# Shaping a minibinder against a nucleotide kinase

The binder covers a largely helical surface of its target, a nucleotide kinase, where hydrophobic side chains lie among charged ones. The starting design has 93 residues and meets this surface with its second helix and its N-terminal loop.

Target sequence: MTDLVNHPQHYAEHYDHEVIELTQHLSFCLGNAVKYILRAPFKGTELLDLQKAEWYVRRMVDEFSADECRAQVIARRGNFSSILCSFRNALVTELVLACGRGDKTSLNAVLSDLRENINRRK

Starting binder: NLFEEILEIDENMSIEEKIKVLKARLKQLQAKIEKSLKAMAELLEKMDESDDDDSDEDKWELFAEQVRLQHNQIMFMDVFALLFEVEAKKAQQ

Predicted structure:
Amino acid sequence: MTDLVNHPQHYAEHYDHEVIELTQHLSFCLGNAVKYILRAPFKGTELLDLQKAEWYVRRMVDEFSADECRAQVIARRGNFSSILCSFRNALVTELVLACGRGDKTSLNAVLSDLRENINRRK
Amino acid sequence: NLFEEILEIDENMSIEEKIKVLKARLKQLQAKIEKSLKAMAELLEKMDESDDDDSDEDKWELFAEQVRLQHNQIMFMDVFALLFEVEAKKAQQ
């Protein structure tokens, strides 16, 4: 039986869903950004993984139209929101929502926060 | 801050410090939940008065607020459970 007081910061070790269950509904750039953000806490290469995610988010910010960003979210089906929320990750959630909206202001906010987190880890 | 996801609790914090951080987080999460409920109510009124093209964009915004609500409710329940455990330990001091 796990001690809940000592484990809230460790629950990110295991997700209730496989990452592919989320990213199969996302296109290449968004899917890779999400994958690397969700990998980062668990692979011993957290800084590198966040830098890879930043590259994909920056690609979408710099190179994609609003329509191309919206196209990164392929599915809006019934269990999509439950799977997305199961990862307990606000950065991933807002990245997905910003892309689906096609909102560059929100994408830039995600990119800025991701860069700040990267800089803290250097 | 859009990305206030990391709960800053560690084993070296006093019980009182943990309680303070956890209660502040619950207050922030409650405010986010209330914001999403208000935004959803406003969107539903708008969609009720609208016909066409605004409907698809409004549907996305409603979906987005439903996702935010669900996320913040999950986080609230997690933080609340942790606060309960920390307060139980305090009662044993």

None of these binders has been made or tested; all structures and binding effects are predictions. Every mutation is in the binder, and each mutant is built from and compared with the baseline, the best design so far.

## 1. I9Y + H71S + E85I

Does I9Y + H71S + E85I disrupt association with the target?

Result: Yes, predicted association weakens. Binder H71, in helix 2, rests against target R88, N89 and A90. With serine there, the binder sits differently and S71 meets target E68. Losing the ring may remove an anchor, although the other two mutations, at positions without lasting contacts, could contribute.

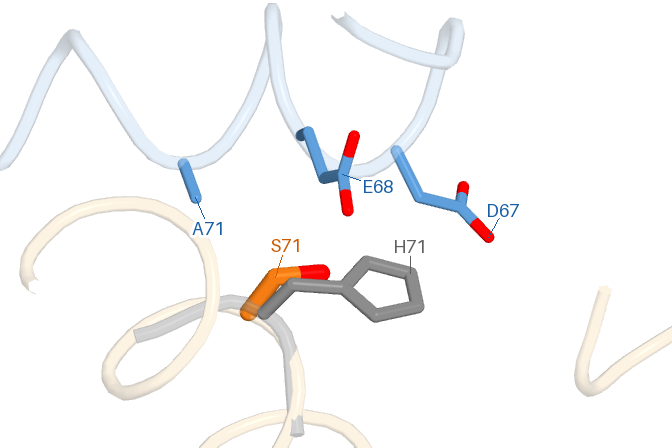
H71S near target D67, E68 and A71, with the old binder overlaid on the new pose, the old side chain gray, the new one orange and target residues blue. These views use one predicted model apiece and draw its polar contacts as dashes; a bond that most other predictions lack is treated as absent in the text.

## 2. E8D + R68Y + I74Y + E85L

Should E8D + R68Y + I74Y + E85L go into affinity maturation?

Result: No; it is predicted to undermine binding severely. Binder Y68 still touches target L97, but a hydrogen bond replaces the salt bridge to target E94. Binder Y74 adds target S86, while binder M75 and F3 lose contacts. The missing charge pair is one plausible cause.

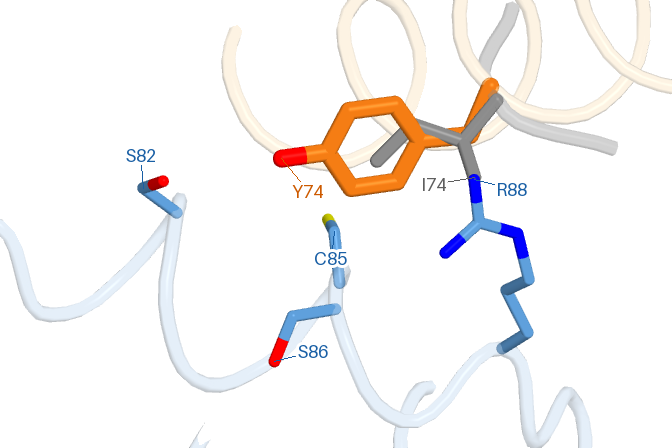
I74Y with target S82, C85, S86 and R88.

## 3. I6V + I9V + A64G + D78Q

Is I6V + I9V + A64G + D78Q beneficial, detrimental or neutral?

Result: Strongly detrimental in the prediction, with no reliable placement of the binder. In the baseline, binder A64 touches target L97 and binder D78 pairs with target R88. Glycine may loosen helix 2, and glutamine cannot supply the negative charge.

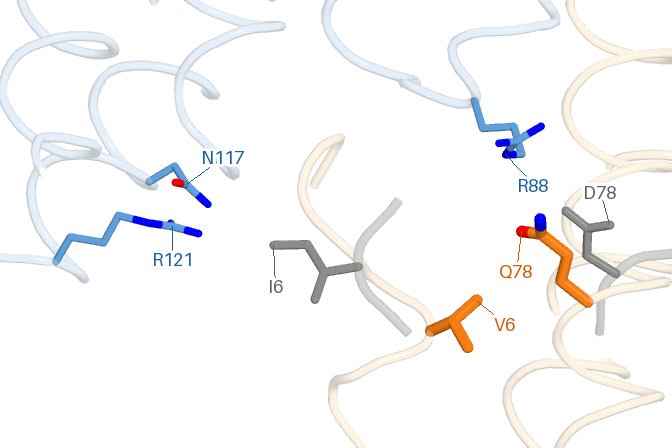
D78Q and I6V with target R88, N117 and R121.

## 4. L2Q + F3Y + E5D + D10P

How does L2Q + F3Y + E5D + D10P affect recognition of the target?

Result: Predicted recognition is essentially the same, so the baseline stays. In the binder's loop, Y3 keeps phenylalanine's contacts with target L91, E94, V110 and D113, trading A109 for A90. The other mutated positions at most graze the target. One aromatic ring appears to stand in for another.

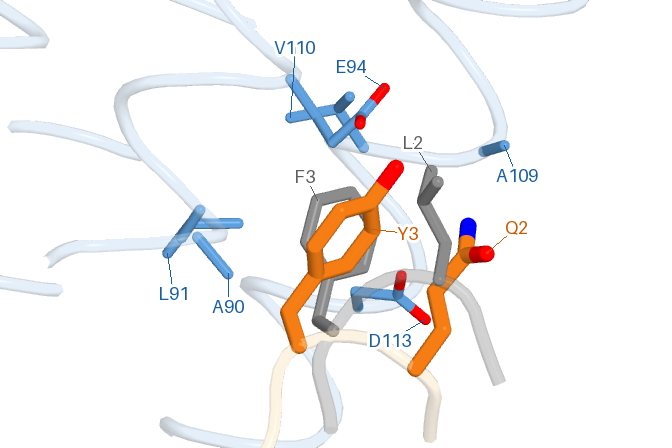
F3Y and L2Q with target A90, L91, E94, A109, V110 and D113.

## 5. N1K + A64F + D78Q

Which way does affinity move with N1K + A64F + D78Q?

Result: Predicted affinity falls sharply, and the bound arrangement is uncertain. Phenylalanine may be too large for the space where binder A64 meets target L97. D78Q also removes the charge partner of target R88 again, so crowding cannot be singled out.

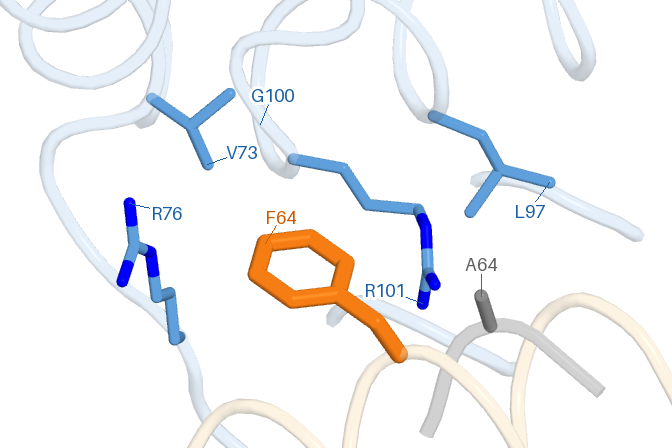
A64F with target V73, R76, L97, G100 and R101.

## 6. E5I + E8Q + E61R

True or false: would E5I + E8Q + E61R boost affinity?

Result: False; computed affinity drops steeply, and no dependable complex emerges. Binder E61 forms a salt bridge with target R101, so arginine probably turns attraction into repulsion. The two loop glutamates have little or no target contact to lose.

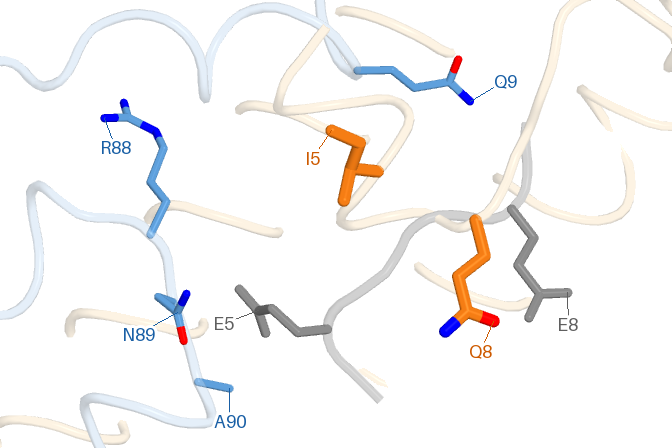
E5I and E8Q, overlaid on the earlier pose, with target Q9, R88, N89 and A90.

## 7. N1F + E11Q + E61Y + F63M

Does N1F + E11Q + E61Y + F63M disrupt association?

Result: Yes, modelled association is badly disrupted, leaving the binder's position unresolved. E61Y removes the acid facing target R101, while F63M replaces the ring lying against target F80 and S81 with a flexible chain. Either loss could matter, and the loop mutations are not tested separately.

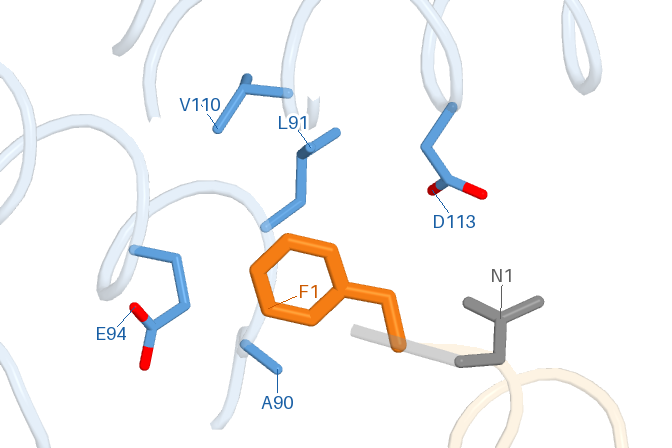
N1F, overlaid on the earlier pose, with target A90, L91, E94, V110 and D113.

## 8. E11Y + W60E + Q70I + K89V

Does E11Y + W60E + Q70I + K89V belong in affinity maturation?

Result: No; predicted binding is far weaker, without a trustworthy docking arrangement. Binder W60 spans target R76, L97, G100 and R101, a broad patch that glutamate probably cannot cover. Q70I also alters a contact with target C85, whereas binder positions 11 and 89 have no persistent contacts in the baseline.

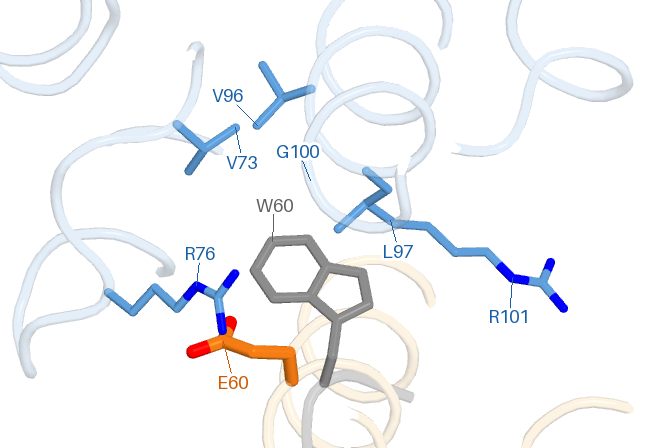
W60E, overlaid on the earlier pose, with target R76, L97, G100 and R101.

## 9. N1D + F3Q + D10E + F63L

Which label fits N1D + F3Q + D10E + F63L: beneficial, detrimental or neutral?

Result: Highly detrimental to predicted binding, and the mutant cannot be placed reliably. Two binder rings disappear together: F3 from the patch around target L91 and V110, and F63 from beside target F80. Polar glutamine and smaller leucine may cover these hydrophobic surfaces poorly.

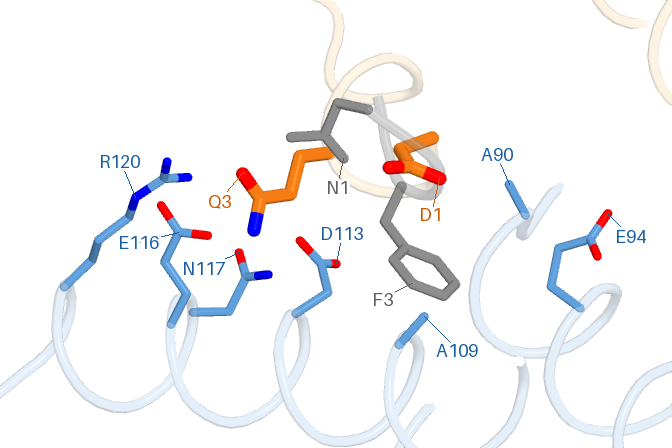
F3Q and N1D, overlaid on the earlier pose, with target E94, A109, D113 and nearby residues.

## 10. L7K + E8H + E61Q + R68P

What does L7K + E8H + E61Q + R68P do to recognition?

Result: Predicted recognition suffers greatly, with no clear binding mode. Binder E61 and R68 lose the charges that pair with target R101 and E94, respectively. Proline, which lacks a backbone hydrogen-bond donor, may also distort helix 2.

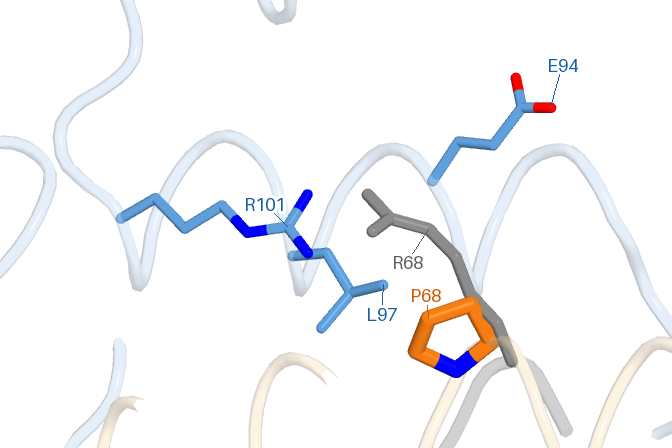
R68P with target E94, L97 and R101.

## 11. I6Q + E61D + E85D

In which direction does I6Q + E61D + E85D move affinity?

Result: Predicted affinity moves upward, and all three mutations enter the baseline. Binder D61 keeps the salt bridge to target R101 and now also nestles against it. Binder L2 gains contacts with target A90 and L91 and a backbone hydrogen bond to D113, while binder F3 leaves target E94 and V110.

The shorter acid may fit better, but its effect is not isolated. Binder positions 6 and 85 make no lasting contacts before or after, yet could act indirectly.

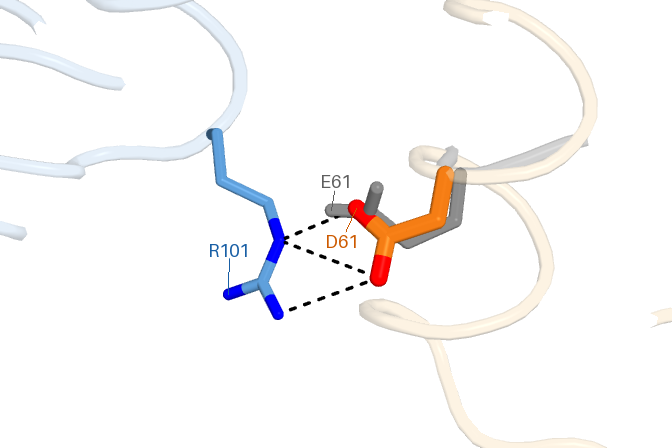
E61D with target R101.

## 12. N1S + L2N + E4G

True or false: would N1S + L2N + E4G raise affinity?

Result: False; predicted affinity stays about level, and the baseline is retained. Binder residue 1 switches its hydrogen bond from target E116 to D113. Binder N2 only brushes target D113, giving up leucine's wider packing and backbone hydrogen bond. Those contacts therefore look dispensable or readily offset.

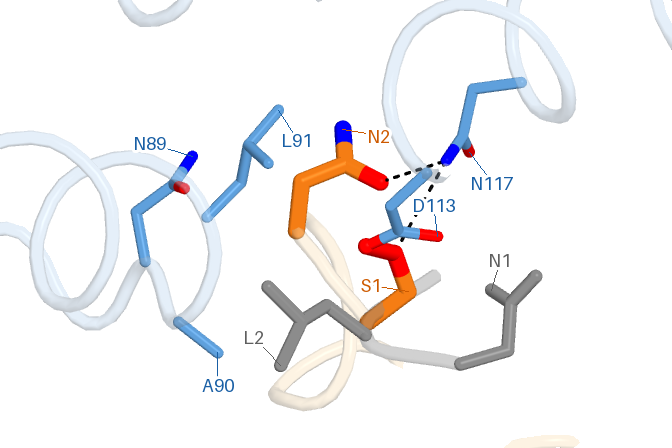
L2N and N1S with target N89, A90, L91, D113 and N117, the old binder overlaid on the new pose.

## 13. L2F + F63Y + R68F

Does L2F + F63Y + R68F disrupt association?

Result: Yes, the predicted disruption is large. Binder F68 lies against target T93, E94 and L97 but cannot form arginine's salt bridge. Binder Y63 leaves target F80 and S81 and touches L97, while binder F2 retains the backbone hydrogen bond to target D113. As in mutant 2, a ring at binder position 68 seems a poor substitute for charge.

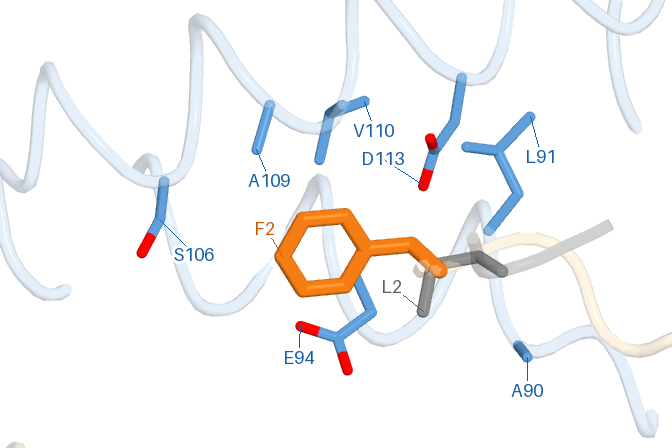
L2F with target A90, L91, E94, V110 and D113.

## 14. W60I + D61W + Q70T + I74Y

Should W60I + D61W + Q70T + I74Y advance to affinity maturation?

Result: No; it is expected to weaken binding greatly. The binder shifts, and its I60 reaches only target R101, losing tryptophan's broad coverage and hydrogen bond to the target L97 backbone. Binder W61 finds no steady partner, T70 lacks glutamine's hydrogen bonds to target S81 and S82, and binder Y74 again adds target S86. The new contacts apparently cannot repay these losses.

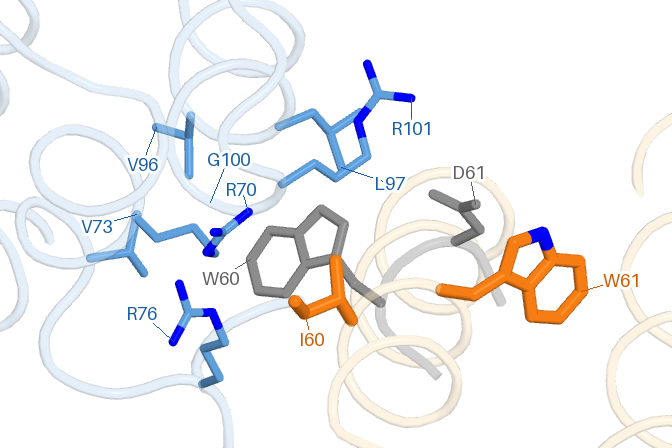
W60I and D61W with target R76, L97, G100, R101 and nearby residues.

## 15. L2M + E57R + R68E + H71E

Beneficial, detrimental or neutral: which describes L2M + E57R + R68E + H71E?

Result: Severely detrimental in the prediction, with no convincing bound position. In the baseline arrangement, binder R57 would face target R101, binder E68 would face target E94, and binder E71 would replace the ring beside target R88 to A90. Like-charge repulsion at the first two sites is a likely contributor.

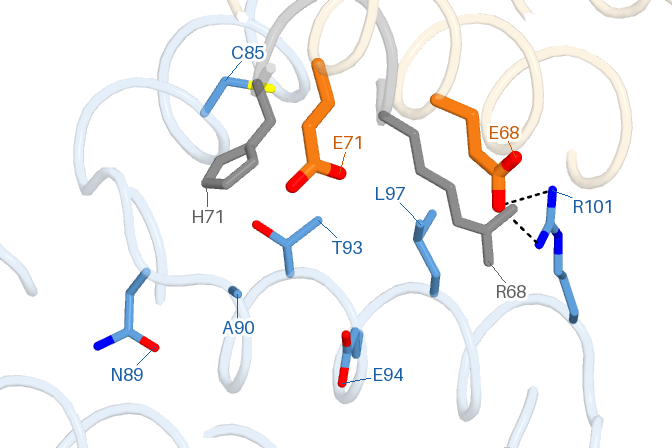
H71E and R68E with target C85, N89, A90, E94 and L97.

## 16. F3Y + I15L + Q70K + H71F

How does recognition respond to F3Y + I15L + Q70K + H71F?

Result: Predicted recognition improves, and all four mutations join the baseline. Binder F3 touches target L91, D113 and N117; its replacement reaches farther, to target I37, E46, L50 and R121. The tyrosine hydrogen-bonds to target E46 and, through its backbone, to D113. Nearby, binder N1 gains a hydrogen bond to target N117, and binder E4 a salt bridge to target R121.

Binder F71 keeps histidine's contacts and adds target C85. Binder K70 preserves the hydrogen bonds to target S81 and S82, and binder L15, in helix 1, has no lasting contact. Both rings may help, but F3Y also occurs in neutral mutant 4, so any benefit from it may depend on the surrounding sequence.

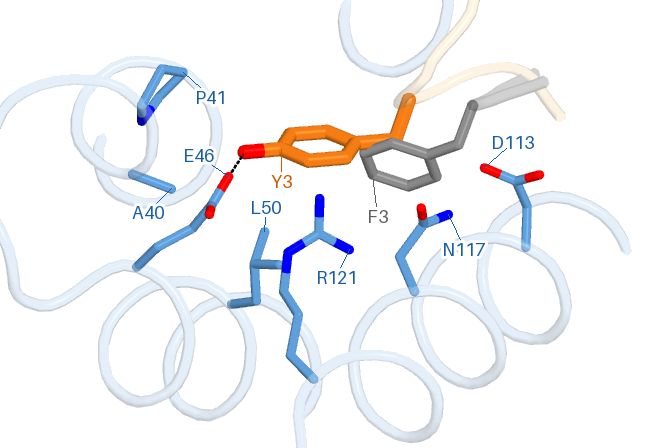
F3Y with target A40, P41, E46, L50, D113, N117 and R121.

## 17. L2F + Y3W + E57R + V67A

Which way does L2F + Y3W + E57R + V67A move affinity?

Result: Predicted affinity moves downward, so the baseline stands. Binder W3 merely skims target L91, suggesting that it does not fit tyrosine's site, and binder F2 touches only target D113. Binder N1 loses its hydrogen bond and E4 its salt bridges. In helix 2, A67 still meets target L97, but binder R57 puts positive charge beside target R101.

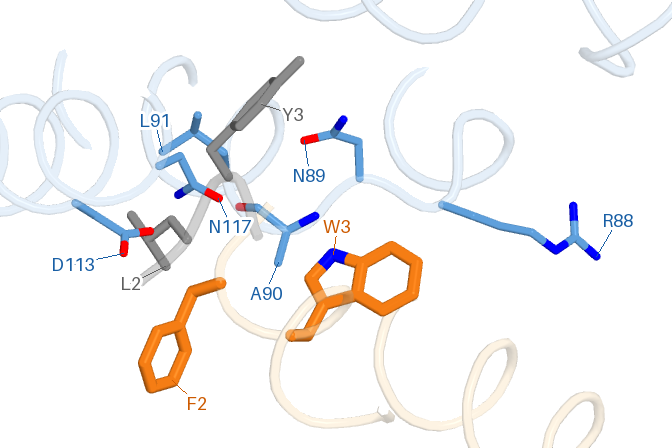
Y3W and L2F with target A90, L91, D113 and N117, the old binder overlaid on the new pose.

## What this target wants from a binder

The best design is mutant 16, which carries F3Y + I6Q + I15L + E61D + Q70K + H71F + E85D. It is predicted to bind far better than the starting design, and its interface is modelled with confidence.

Final binder: NLYEEQLEIDENMSLEEKIKVLKARLKQLQAKIEKSLKAMAELLEKMDESDDDDSDEDKWDLFAEQVRLKFNQIMFMDVFALLFDVEAKKAQQ

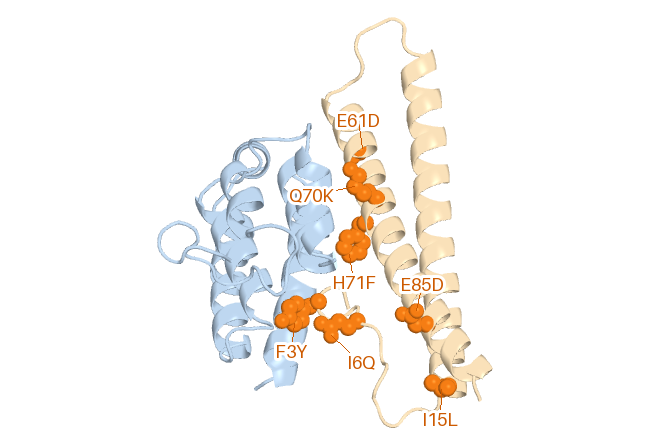
The final complex, with the target pale blue, the binder pale orange and side chains that differ from the start as orange spheres.

Because mutations always come in groups, preferences at single positions are inferences. Along helix 2, the predictions favor complementary charges: binder D61 against target R101, binder R68 against target E94, and binder D78 against target R88. They also favor rings, with binder W60 over target L97 and G100, binder F63 beside target F80, and binder F71 against target C85 and R88 to A90. Compact nonpolar residues suit binder positions 64, 67 and 74, and a long hydrogen-bond donor at 70 reaches target S81 and S82.

In the binder's loop, the predictions favor an aromatic residue at position 3, particularly tyrosine where it can reach target E46, accompanied by binder E4 near target R120 and R121. Binder positions 1 and 2 appear more tolerant.

The predictions argue against removing or reversing the paired charges, shrinking binder W60, or placing glycine or proline in helix 2. They also disfavor mutants with large rings at binder positions 64 or 74, arginine at 57, or glutamine or tryptophan at 3.